# Designing an antibody Fv against a bacterial AbiEii/AbiGii toxin family protein

The target is a bacterial nucleotidyl transferase of the AbiEii/AbiGii toxin family.

Target sequence: MTMLDGQSGVHASLARLGRRLLYEYADPIALVVCGGSALNVVGIAQRTTRDVDVLALAEETRGGVVLRTGSALPEAVVNAVARVGTDLGLRPDWLNMGPKDLVVIYGIPPGMLERLVRHQYGPSLTVFFIGRFDQVHFKVLAAADPHAQPHHMEDLNLRIKPSADELRAAVTWLLDRKTSPQFRARLKHVVNELGYEQAAADIP

Starting Fv, numbered sequentially along each chain: VH: DVHLQESGPGLVKPSQSLSLTCYVTGYSFKSDDALTWIRQFPGNKLEWMGYILGDGFIRYNPSLKNRISITRDTSKNQFFLKLNSVTAEDTASYYCAATYYDDDDLFEYWGQGTTLTVSS VL: QIVLTQSPAIMSASPGEKVTLTCSASSTINSLALYWYQQKPGSSPKLWIYSASNLASGVPARFSGSGSGTSYSLTISSLEAEDGASYFCHQRYRIPLTFGGGTKLEIK

Here is the predicted structure of the unmutated complex.
């Protein structure tokens, strides 16, 4: 099974999807994408991923980008995704809404919609990638999970290397949620592992 | 390089079917490459008839959908147009065109066209 | 269906002049789906401009395309004798795919 490798692999797969959607006459669609594919596109990570992780559908309005929280991928899009997956040797759901519950549970970081990185893949597909600043928020959350995979800390320590300001923003956002004492302890551990001992001490 | 050539009977009687072949050389179609049939009427008006993708996906002009059939022979790299129940209004020059991407660049090549006259 | 209107149907200009051909759509099109073709007498149409503003391979730099929404144009900055042809706009945004009626550009 083919893997999505780096920025060019993600770009190529989405370009194929955009062309296919046009031929199949799906209504134009805009997507907000996060996770490993977003990190690859914005140049932070160069690791393989199996998925393009869609956080939400979106609309471009005069006032900016608006999320369509809770909306599912249209059937025509699901069919085109599966067809492109067959052609490229990917899973039928290589583009999926696996992370959509993050928005429901945690909302989005303040200002995220103004920091999205827009790419147009033909007239029928627009993709907004979550940039570095906001990815730090989601990566710190993932690293503080009780079942966290080791690669979340590896991405933070070796690839992203958040600044003090980026980490403070993420910590502030996460502490604004009503979290358990166990989560706060794990968050302190993550912050301390990144070398920010004073910031870790400041977490209640 | 890519070359396309249409071939057909030239003259067809009303109520019969026209059948055209598009011969493609110099290119092997990928799944989302398109072979399109277009016709040009006397007076130069162009009409899109339909296309077939490299994986067999087909779209027709709704005005023709009950009369048109587009098919292919993958082993010969040939494409076929059949139009049933023709009338004088189907008199036109018929073209096939291949459309594909190389990286981000779009390429499109047309055949020379073949004129079809519907007359008794 | 999306109707593409090109006016005038016939235009005359002298070598060296700047020429602008227009294409008006009956409803909004994404500019990436708007194409232009050149056709000389006795020949098939040739892709000239794709996605509103991209020159096809081999098209001289004096040609340019622009527009968005319902209004598109093809411009020749300094007309040459070889530019005499019919020019068609074409949309690939909605089925049925449609062409404009064309503008025949005649060289004086």
């Amino acid at each position: 099974m083919t893997m999505l490798d780096g920025q060019s692999g993600v770009h190529a797969s989405l370009a194929r999807l955009g062309r296919r959607l046009l031929y199949e006459y799906a209504d134009p669609i805009a997507l907000v994408v996060c996770g490993g594919s977003a990190l690859n596109v914005v140049g932070i990570a160069q690791r393989t991923t199996r998925d393009v992780d869609v956080l939400a559908l979106a609309e471009e309005t005069r006032g900016g980008v608006v999320l369509r929280t809770g909306s599912a991928l249209p059937e025509a899009v699901v069919n085109a995704v599966a067809r492109v997956g067959t052609d490229l040797g990917l899973r039928p759901d290589w583009l999926n809404m696996g992370p959509k519950d993050l928005v429901v549970i945690y909302g989005i970081p303040p200002g995220m919609l103004e920091r999205l990185v827009r790419h147009q893949y033909g007239p029928s597909l627009t993709v907004f990638f979550i940039g570095r600043f906001d990815q730090v928020h989601f990566k710190v959350l993932a690293a503080a999970d009780p079942h966290a995979q080791p690669h979340h800390m590896e991405d933070l320590n070796l690839r992203i290397k958040p600044s003090a300001d980026e980490l403070r923003a993420a910590v502030t956002w996460l502490l604004d949620r009503k979290t358990s004492p166990q989560f706060r302890a794990r968050l302190k551990h993550v912050v301390n592992e990144l070398g920010y001992e004073q910031a870790a001490a400041d977490i209640p | 390089d890519v070359h396309l050539q249409e071939s057909g009977p030239g003259l067809v009687k009303p109520s019969q079917s026209l059948s055209l072949t598009c011969y493609v050389t110099g290119y092997s179609f990928k799944s989302d490459d398109a072979l399109t049939w277009i016709r040009q009427f006397p007076g130069n008006k162009l009409e899109w008839m339909g296309y077939i993708l490299g994986d067999g996906f087909i779209r027709y002009n709704p005005s023709l959908k009950n009369r048109i059939s587009i098919t292919r022979d993958t082993s010969k790299n040939q494409f076929f147009l059949k139009l049933n129940s023709v009338t004088a209004e189907d008199t036109a020059s018929y073209y096939c065109a291949a459309t594909y991407y190389d990286d981000d660049d779009l390429f499109e090549y047309w055949g020379q066209g073949t004129t079809l006259t519907v007359s008794s | 269906q999306i109707v593409l209107t090109q006016s005038p149907a016939i235009m005359s200009a002298s070598p060296g002049e700047k020429v602008t051909l227009t294409c008006s759509a009956s409803s909004t099109i994404n500019s990436l789906a708007l194409y232009w073709y050149q056709q000389k007498p006795g020949s098939s149409p040739k892709l000239w401009i794709y996605s509103a503003s991209n020159l096809a391979s081999g098209v001289p730099a004096r040609f340019s395309g622009s527009g968005s929404g319902t209004s598109y144009s093809l411009t020749i900055s300094s007309l040459e004798a070889e530019d005499g042809a019919s020019y068609f706009c074409h949309q690939r945004y909605r089925i049925p795919l449609t062409f404009g009626g064309g503008t025949k550009l005649e060289i004086k």

Every structure and every effect on binding described here is a computational prediction, not a measurement.

## The light chain loops

What happens with light R92->V, which replaces a CDR-L3 arginine that only grazes target L22? Predicted affinity increases, and this variant becomes the best design so far.

Light V92 makes a backbone hydrogen bond to target Y25. A valine side chain cannot form hydrogen bonds, so its contribution is probably indirect: a compact, branched residue in place of a long, charged one may let the main chain settle against the target.

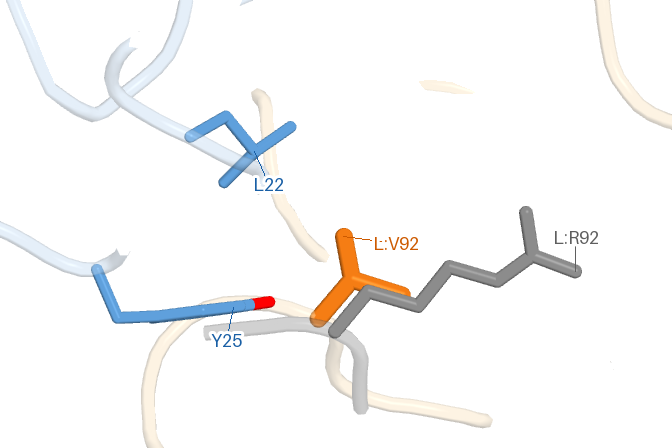
Light R92->V beside target L22 and Y25, with the old side chain in gray, the new one in orange and the target's residues in blue. Here and below, any dashes link polar atoms that lie close in one sampled model; only those that persist from model to model count as bonds in the text.

Light L32, in CDR-L1, rests against target Q120, G122 and P123, where a strand runs into a loop. How does light L32->N fare? It is predicted to be severely damaging, and the leucine stays.

The antibody can no longer be placed reliably on the target, so there are no new contacts to inspect. Asparagine is close to leucine in size but polar, and the glycine and proline surface probably offers its amide little in exchange for the water it must shed.

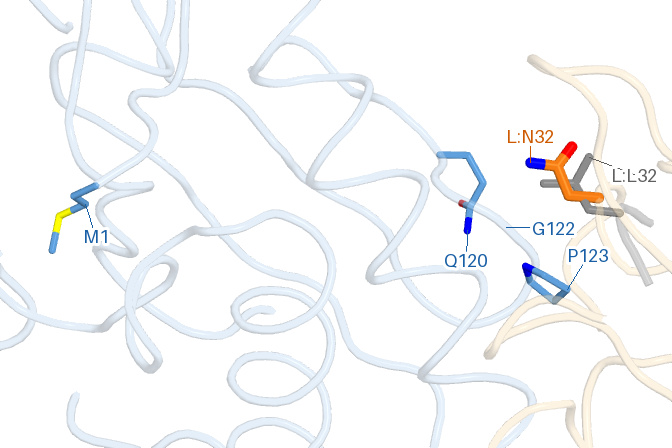
Light L32->N near target Q120, G122 and P123.

Light Y93, in CDR-L3, lays its ring against target P28 and P123. What does light Y93->V do? The variant is predicted to bind more weakly than the best design so far and is set aside.

The valine only brushes target L22 and A26. Heavy L53 gains a contact with target R20, but target Y25 loses its hydrogen bond with light V92 and its packing against light I95 and L97. Aromatic rings stack well on prolines, and this one may also hold the rest of its loop in position.

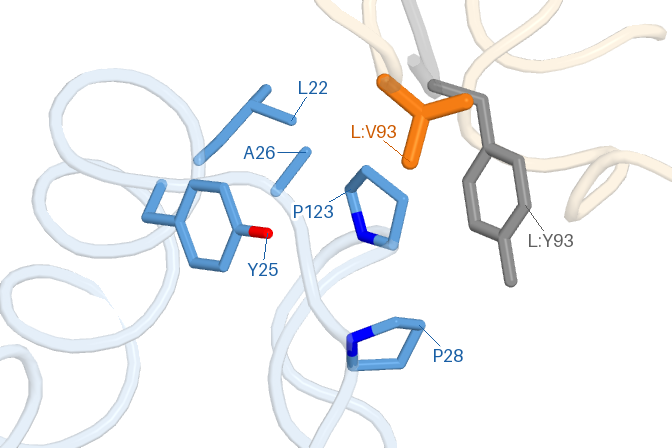
Light Y93->V among target L22, Y25, A26, P28 and P123.

## The helix around target Y23 and its neighboring loops

Heavy D32 forms salt bridges with target R16 and R19. Heavy Y51 and L53 both lie against target Y23, and heavy Y51 also hydrogen bonds to its backbone. What follows from combining heavy D32->Y, Y51->F and L53->V? Predicted affinity decreases sharply, and none of them is kept.

No dependable bound structure emerges. The replacements remove a negative charge facing arginines, delete a hydroxyl and shorten a hydrophobic side chain. Any of these could matter, and this variant cannot separate them.

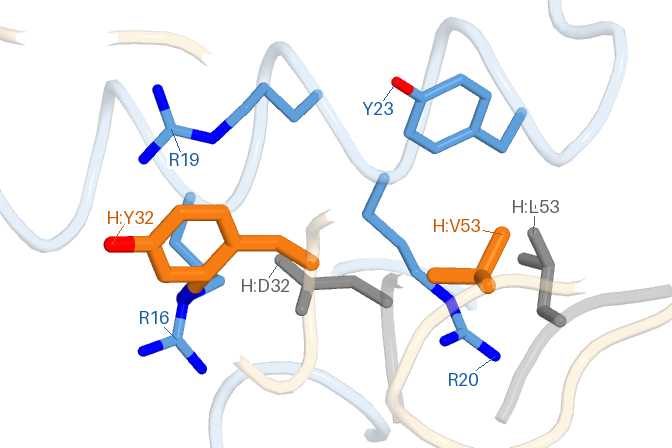
Heavy D32->Y and L53->V with target R16, R19, R20 and Y23.

Heavy S31 hydrogen bonds to target D87, heavy D32 pairs with target R16 and R19, and light L32 covers the patch around target P123. Where do heavy S31->K, heavy D32->E and light L32->Q lead? The variant greatly underperforms in silico and is dropped.

Its position on the target is uncertain. The charges look reasonable on paper, with lysine near an aspartate and glutamate near arginines, but longer side chains may not fit the same geometry. Glutamine also puts an amide at light position 32, as asparagine does, though the blame cannot be assigned to it alone.

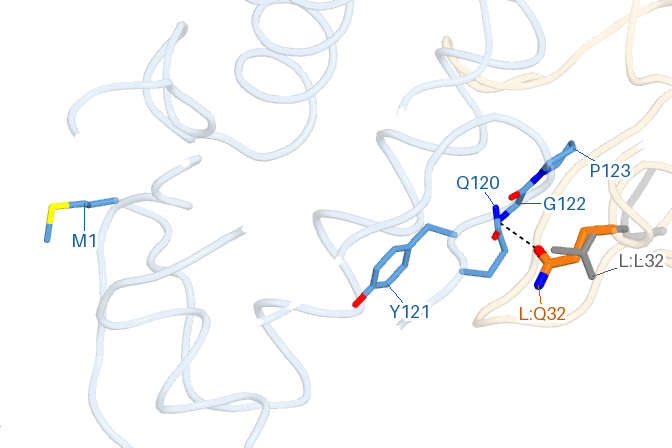
Light L32->Q next to target Q120, Y121, G122 and P123.

Heavy A34 touches target Y23, heavy Y101 lies along target R19, and light Y93 meets target P28 and P123. What is the effect of heavy A34->I, heavy Y101->E and light Y93->I together? The combination is predicted to bind far more weakly, so the best design so far stands.

The modelled complex is too uncertain to read. Glutamate could in principle pair with target R19, but it gives up tyrosine's broad packing surface. The isoleucines may crowd target Y23 and cover the target prolines poorly.

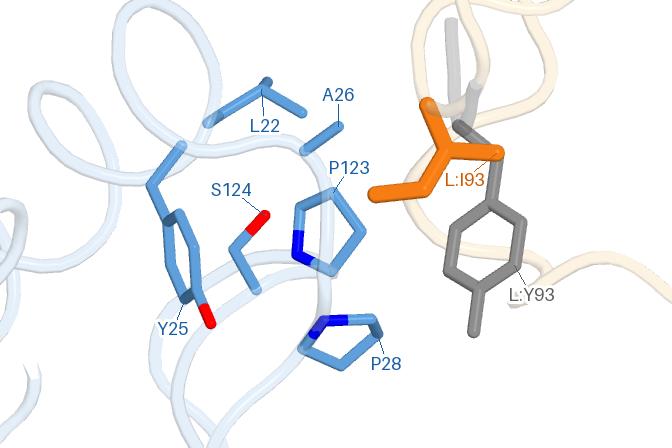
Light Y93->I with target L22, Y25, P28 and P123 nearby.

Heavy Y51, in CDR-H2, both presses against target Y23 and hydrogen bonds to its backbone. What about heavy Y51->M on its own? Predicted affinity decreases, and the tyrosine is retained.

Methionine still contacts target Y23, but the hydrogen bond is gone. Heavy L53 picks up target R20, while light V92 loses its bond to target Y25. A flexible hydrophobic side chain appears to do only part of the tyrosine's job.

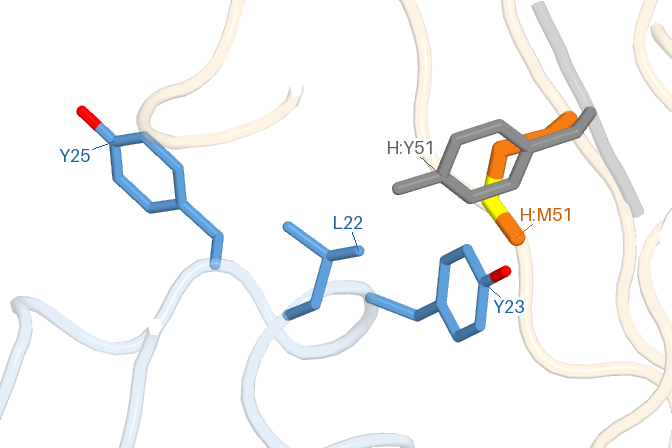
Heavy Y51->M beside target L22, Y23 and Y25.

How does heavy Y51->K, replacing the same ring and hydroxyl at target Y23, compare with the best design so far? It underperforms in silico by a wide margin and is discarded.

The variant has no trustworthy binding mode. Lysine can donate hydrogen bonds, but it lacks a flat face, and its charge is probably costly to bury against the target's tyrosine.

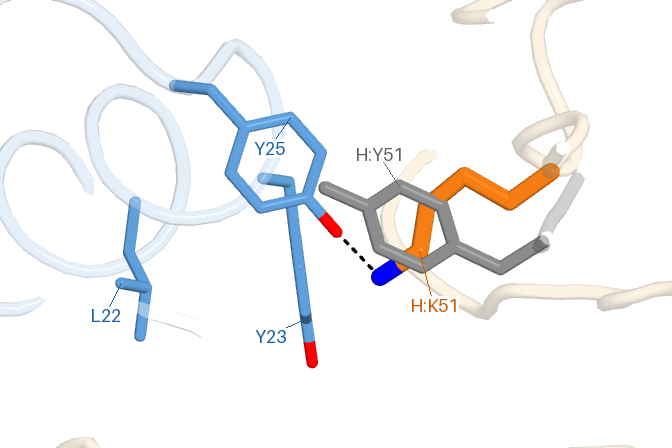
Heavy Y51->K beside target L22, Y23 and Y25.

Heavy A34 sits against target Y23, heavy D103 only skims target R19, and light Y93 covers target P28 and P123. What comes of heavy A34->Y, heavy D103->N and light Y93->M? Together they are predicted to be highly damaging, and none is carried forward.

With no reliable structure, the cause is open. Tyrosine may be too bulky for the alanine's space, asparagine removes a charge near an arginine, and methionine takes the aromatic ring away from the prolines.

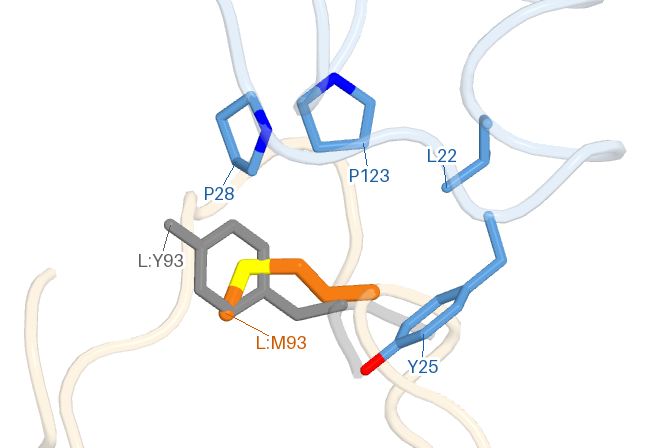
Light Y93->M among target L22, Y25, P28 and P123.

Back at heavy Y51, with its packing and hydrogen bond to target Y23, what does heavy Y51->I bring? This variant is predicted to bind more weakly and is not adopted.

Isoleucine keeps contact with target Y23 without the hydrogen bond. Heavy F57 now also touches that residue, and light N30 bonds to target Q120, but light V92 and L97 lose their hold on target Y25. Taken with methionine and lysine, this suggests that hydrophobic bulk preserves the binding mode, while tyrosine's ring and hydroxyl give a better fit.

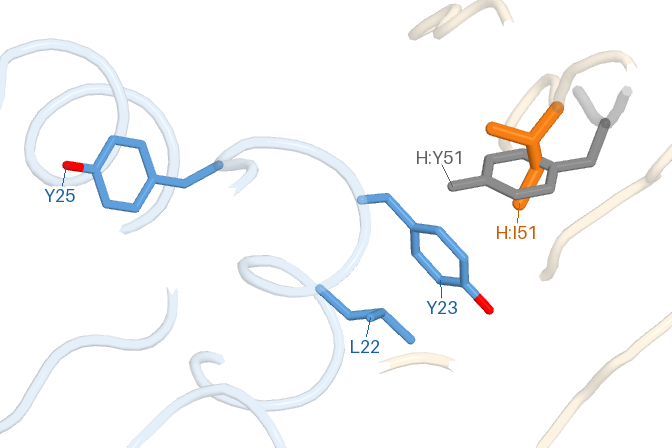
Heavy Y51->I beside target L22, Y23 and Y25.

Heavy L53 is another CDR-H2 residue leaning on target Y23. What happens with heavy L53->A? There is a large decrease in predicted affinity, and the leucine remains.

The prediction does not settle on a bound arrangement. Alanine is still nonpolar, so the likely problem is reach: a methyl group would leave a gap beside the target's ring. The earlier combination containing valine here fits that reading, without proving it.

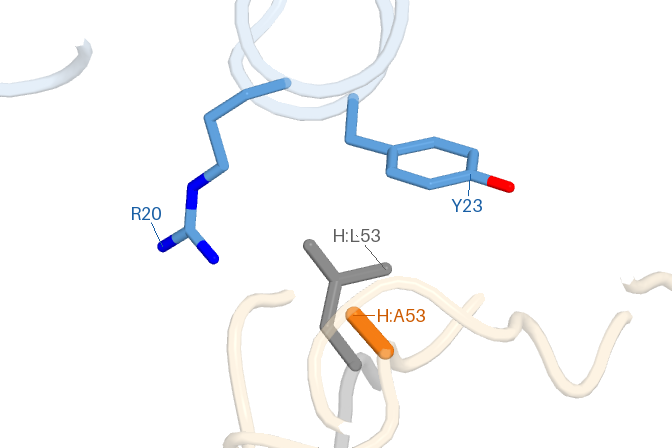
Heavy L53->A near target R20 and Y23.

Heavy R59 donates a hydrogen bond to the backbone of target E24, at the end of the helix. How does the design respond to heavy R59->G? It is predicted to bind much more weakly, so the arginine is kept.

Glycine makes no lasting contact with the target, and the bond from light V92 to target Y25 disappears too. Carbonyls at a helix end are natural partners for arginine, and losing that link, perhaps along with glycine's added flexibility, may loosen the neighboring interface.

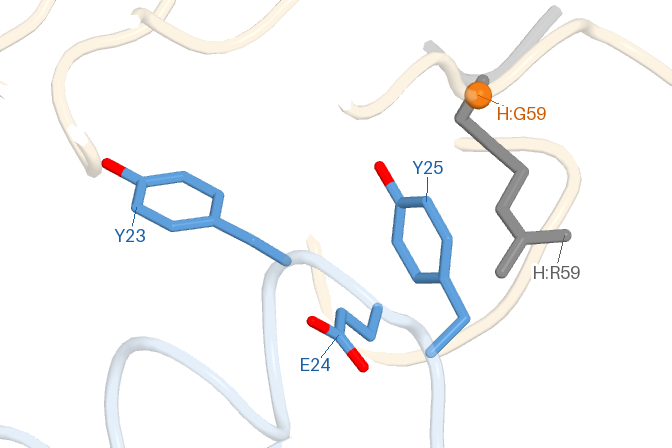
Heavy R59->G with target Y23, E24 and Y25.

## The light chain around target P123

Light L32 contacts target Q120, G122 and P123, light Y93 contacts target P28 and P123, and light R94 lightly brushes target Y25, D27 and P28. What do light L32->T, Y93->T and R94->N do together? Predicted affinity decreases steeply, and the best design so far is unchanged.

No credible complex is available to explain it. Small polar residues probably strip away much of the nonpolar cover over target P123, in line with the single replacements at light positions 32 and 93, but each one's share is unknown.

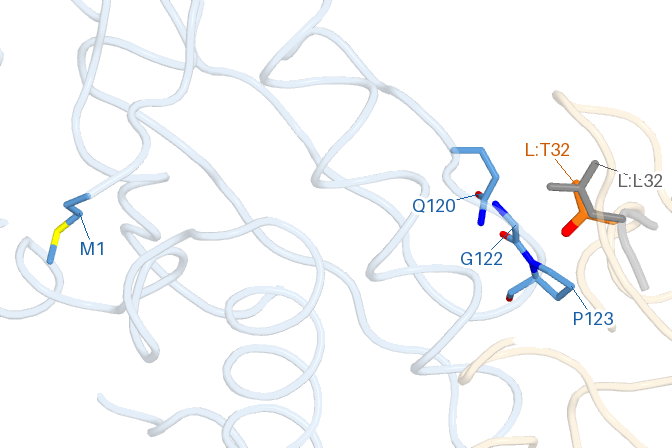
Light L32->T near target Q120, G122 and P123.

Light N30, in CDR-L1, also rests on target P123. What is the result of light N30->H? The variant outperforms the best design so far in silico and takes its place, carrying light H30 alongside V92.

Histidine keeps the contact with target P123 and extends to target Q120, while heavy D32 gains packing against target R16. The imidazole ring is polar yet broader than an amide, which probably suits a spot between a proline and a glutamine.

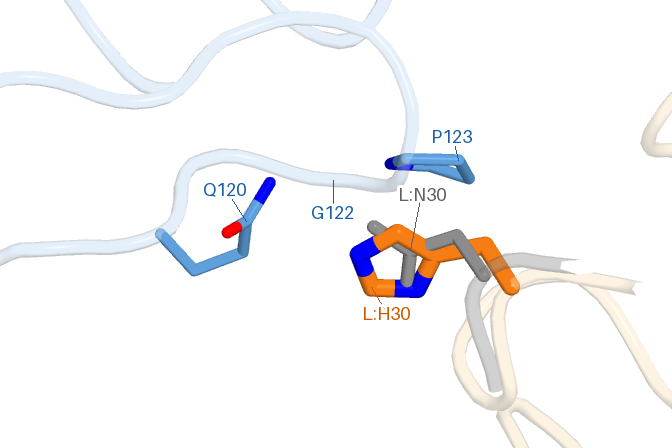
Light N30->H near target Q120, G122 and P123.

In this design, heavy A34 touches target Y23, heavy T99 just reaches that same residue, and light Y93 lies on target P123. How do heavy A34->P, heavy T99->S and light Y93->W fare? The combination is predicted to be advantageous, and all three enter the best design so far.

Heavy P34 maintains contact with target Y23, heavy S99 has no persistent partner on the target, and light W93 spans target P28 and P123. The gain comes even though heavy D32 loses its salt bridge to target R19 and sits near the like charge of target D87. Tryptophan's larger face may suit the prolines, and proline may stiffen CDR-H1 with little added bulk, but no replacement can be credited individually.

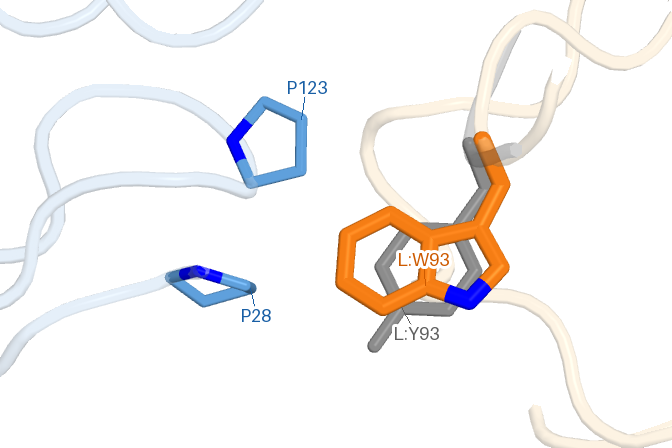
Light Y93->W with target P28 and P123.

Light L34, in CDR-L1, has no stable contact with the target. What does light L34->M change? The replacement is predicted to be tolerated, with affinity about the same, and the best design so far keeps its leucine.

Methionine does not engage the target either. Exchanging similar hydrophobic residues away from the contact surface probably leaves the loop much as it is.

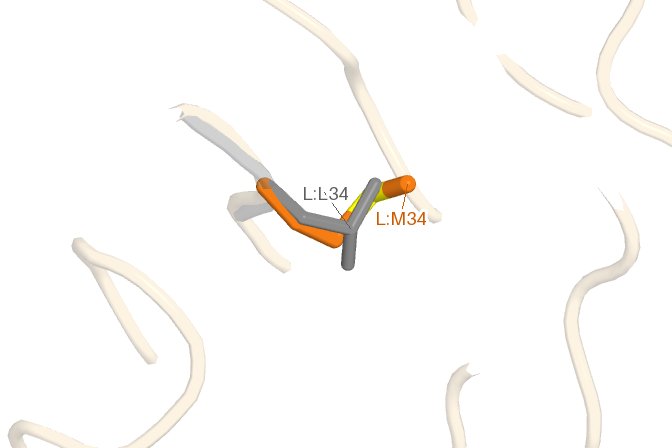
Light L34->M, with no target residue close enough to be drawn.

## The interface as a whole

Which design is best overall? It carries heavy A34->P and T99->S with light N30->H, R92->V and Y93->W. It is predicted to bind far more tightly than the starting Fv, and its interface is modelled with confidence.

Final sequence: VH: DVHLQESGPGLVKPSQSLSLTCYVTGYSFKSDDPLTWIRQFPGNKLEWMGYILGDGFIRYNPSLKNRISITRDTSKNQFFLKLNSVTAEDTASYYCAASYYDDDDLFEYWGQGTTLTVSS VL: QIVLTQSPAIMSASPGEKVTLTCSASSTIHSLALYWYQQKPGSSPKLWIYSASNLASGVPARFSGSGSGTSYSLTISSLEAEDGASYFCHQVWRIPLTFGGGTKLEIK

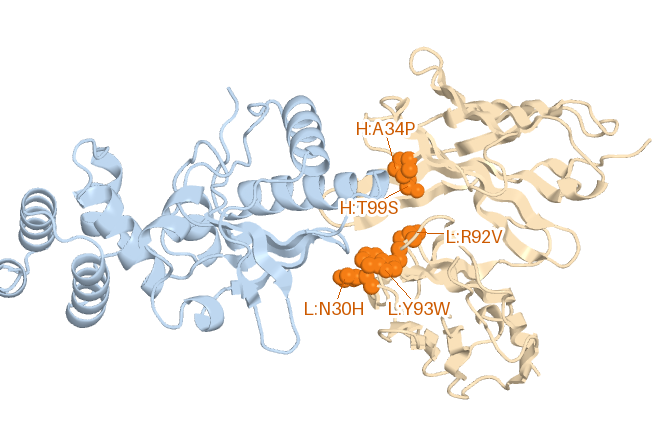
The whole final complex, with the target in pale blue, the binder in pale orange and side chains that differ from the start as orange spheres.

What, then, does this target want from a binder? Around target Y23, the predictions favor tyrosine at heavy 51 for packing and a hydrogen bond, leucine's reach at heavy 53, and a compact residue such as proline or alanine at heavy 34. They also favor arginine at heavy 59, bonded to the backbone of target E24. Other contacts persist without being tested singly: heavy S31 with target D87, heavy D32 and D55 with target R16 and R20 respectively, heavy F57 with target E24, and heavy Y101 with target R19.

Around target P28 and P123, the predictions favor rings and nonpolar surface: histidine at light 30, leucine at light 32 and a large aromatic residue at light 93. At target Y25, they favor valine at light 92 with its backbone hydrogen bond, accompanied by packing from light I95 and L97. They argue against a polar amide at light 32, shorter side chains at light 93 or heavy 53, glycine at heavy 59, and nonaromatic residues at heavy 51, especially charged lysine.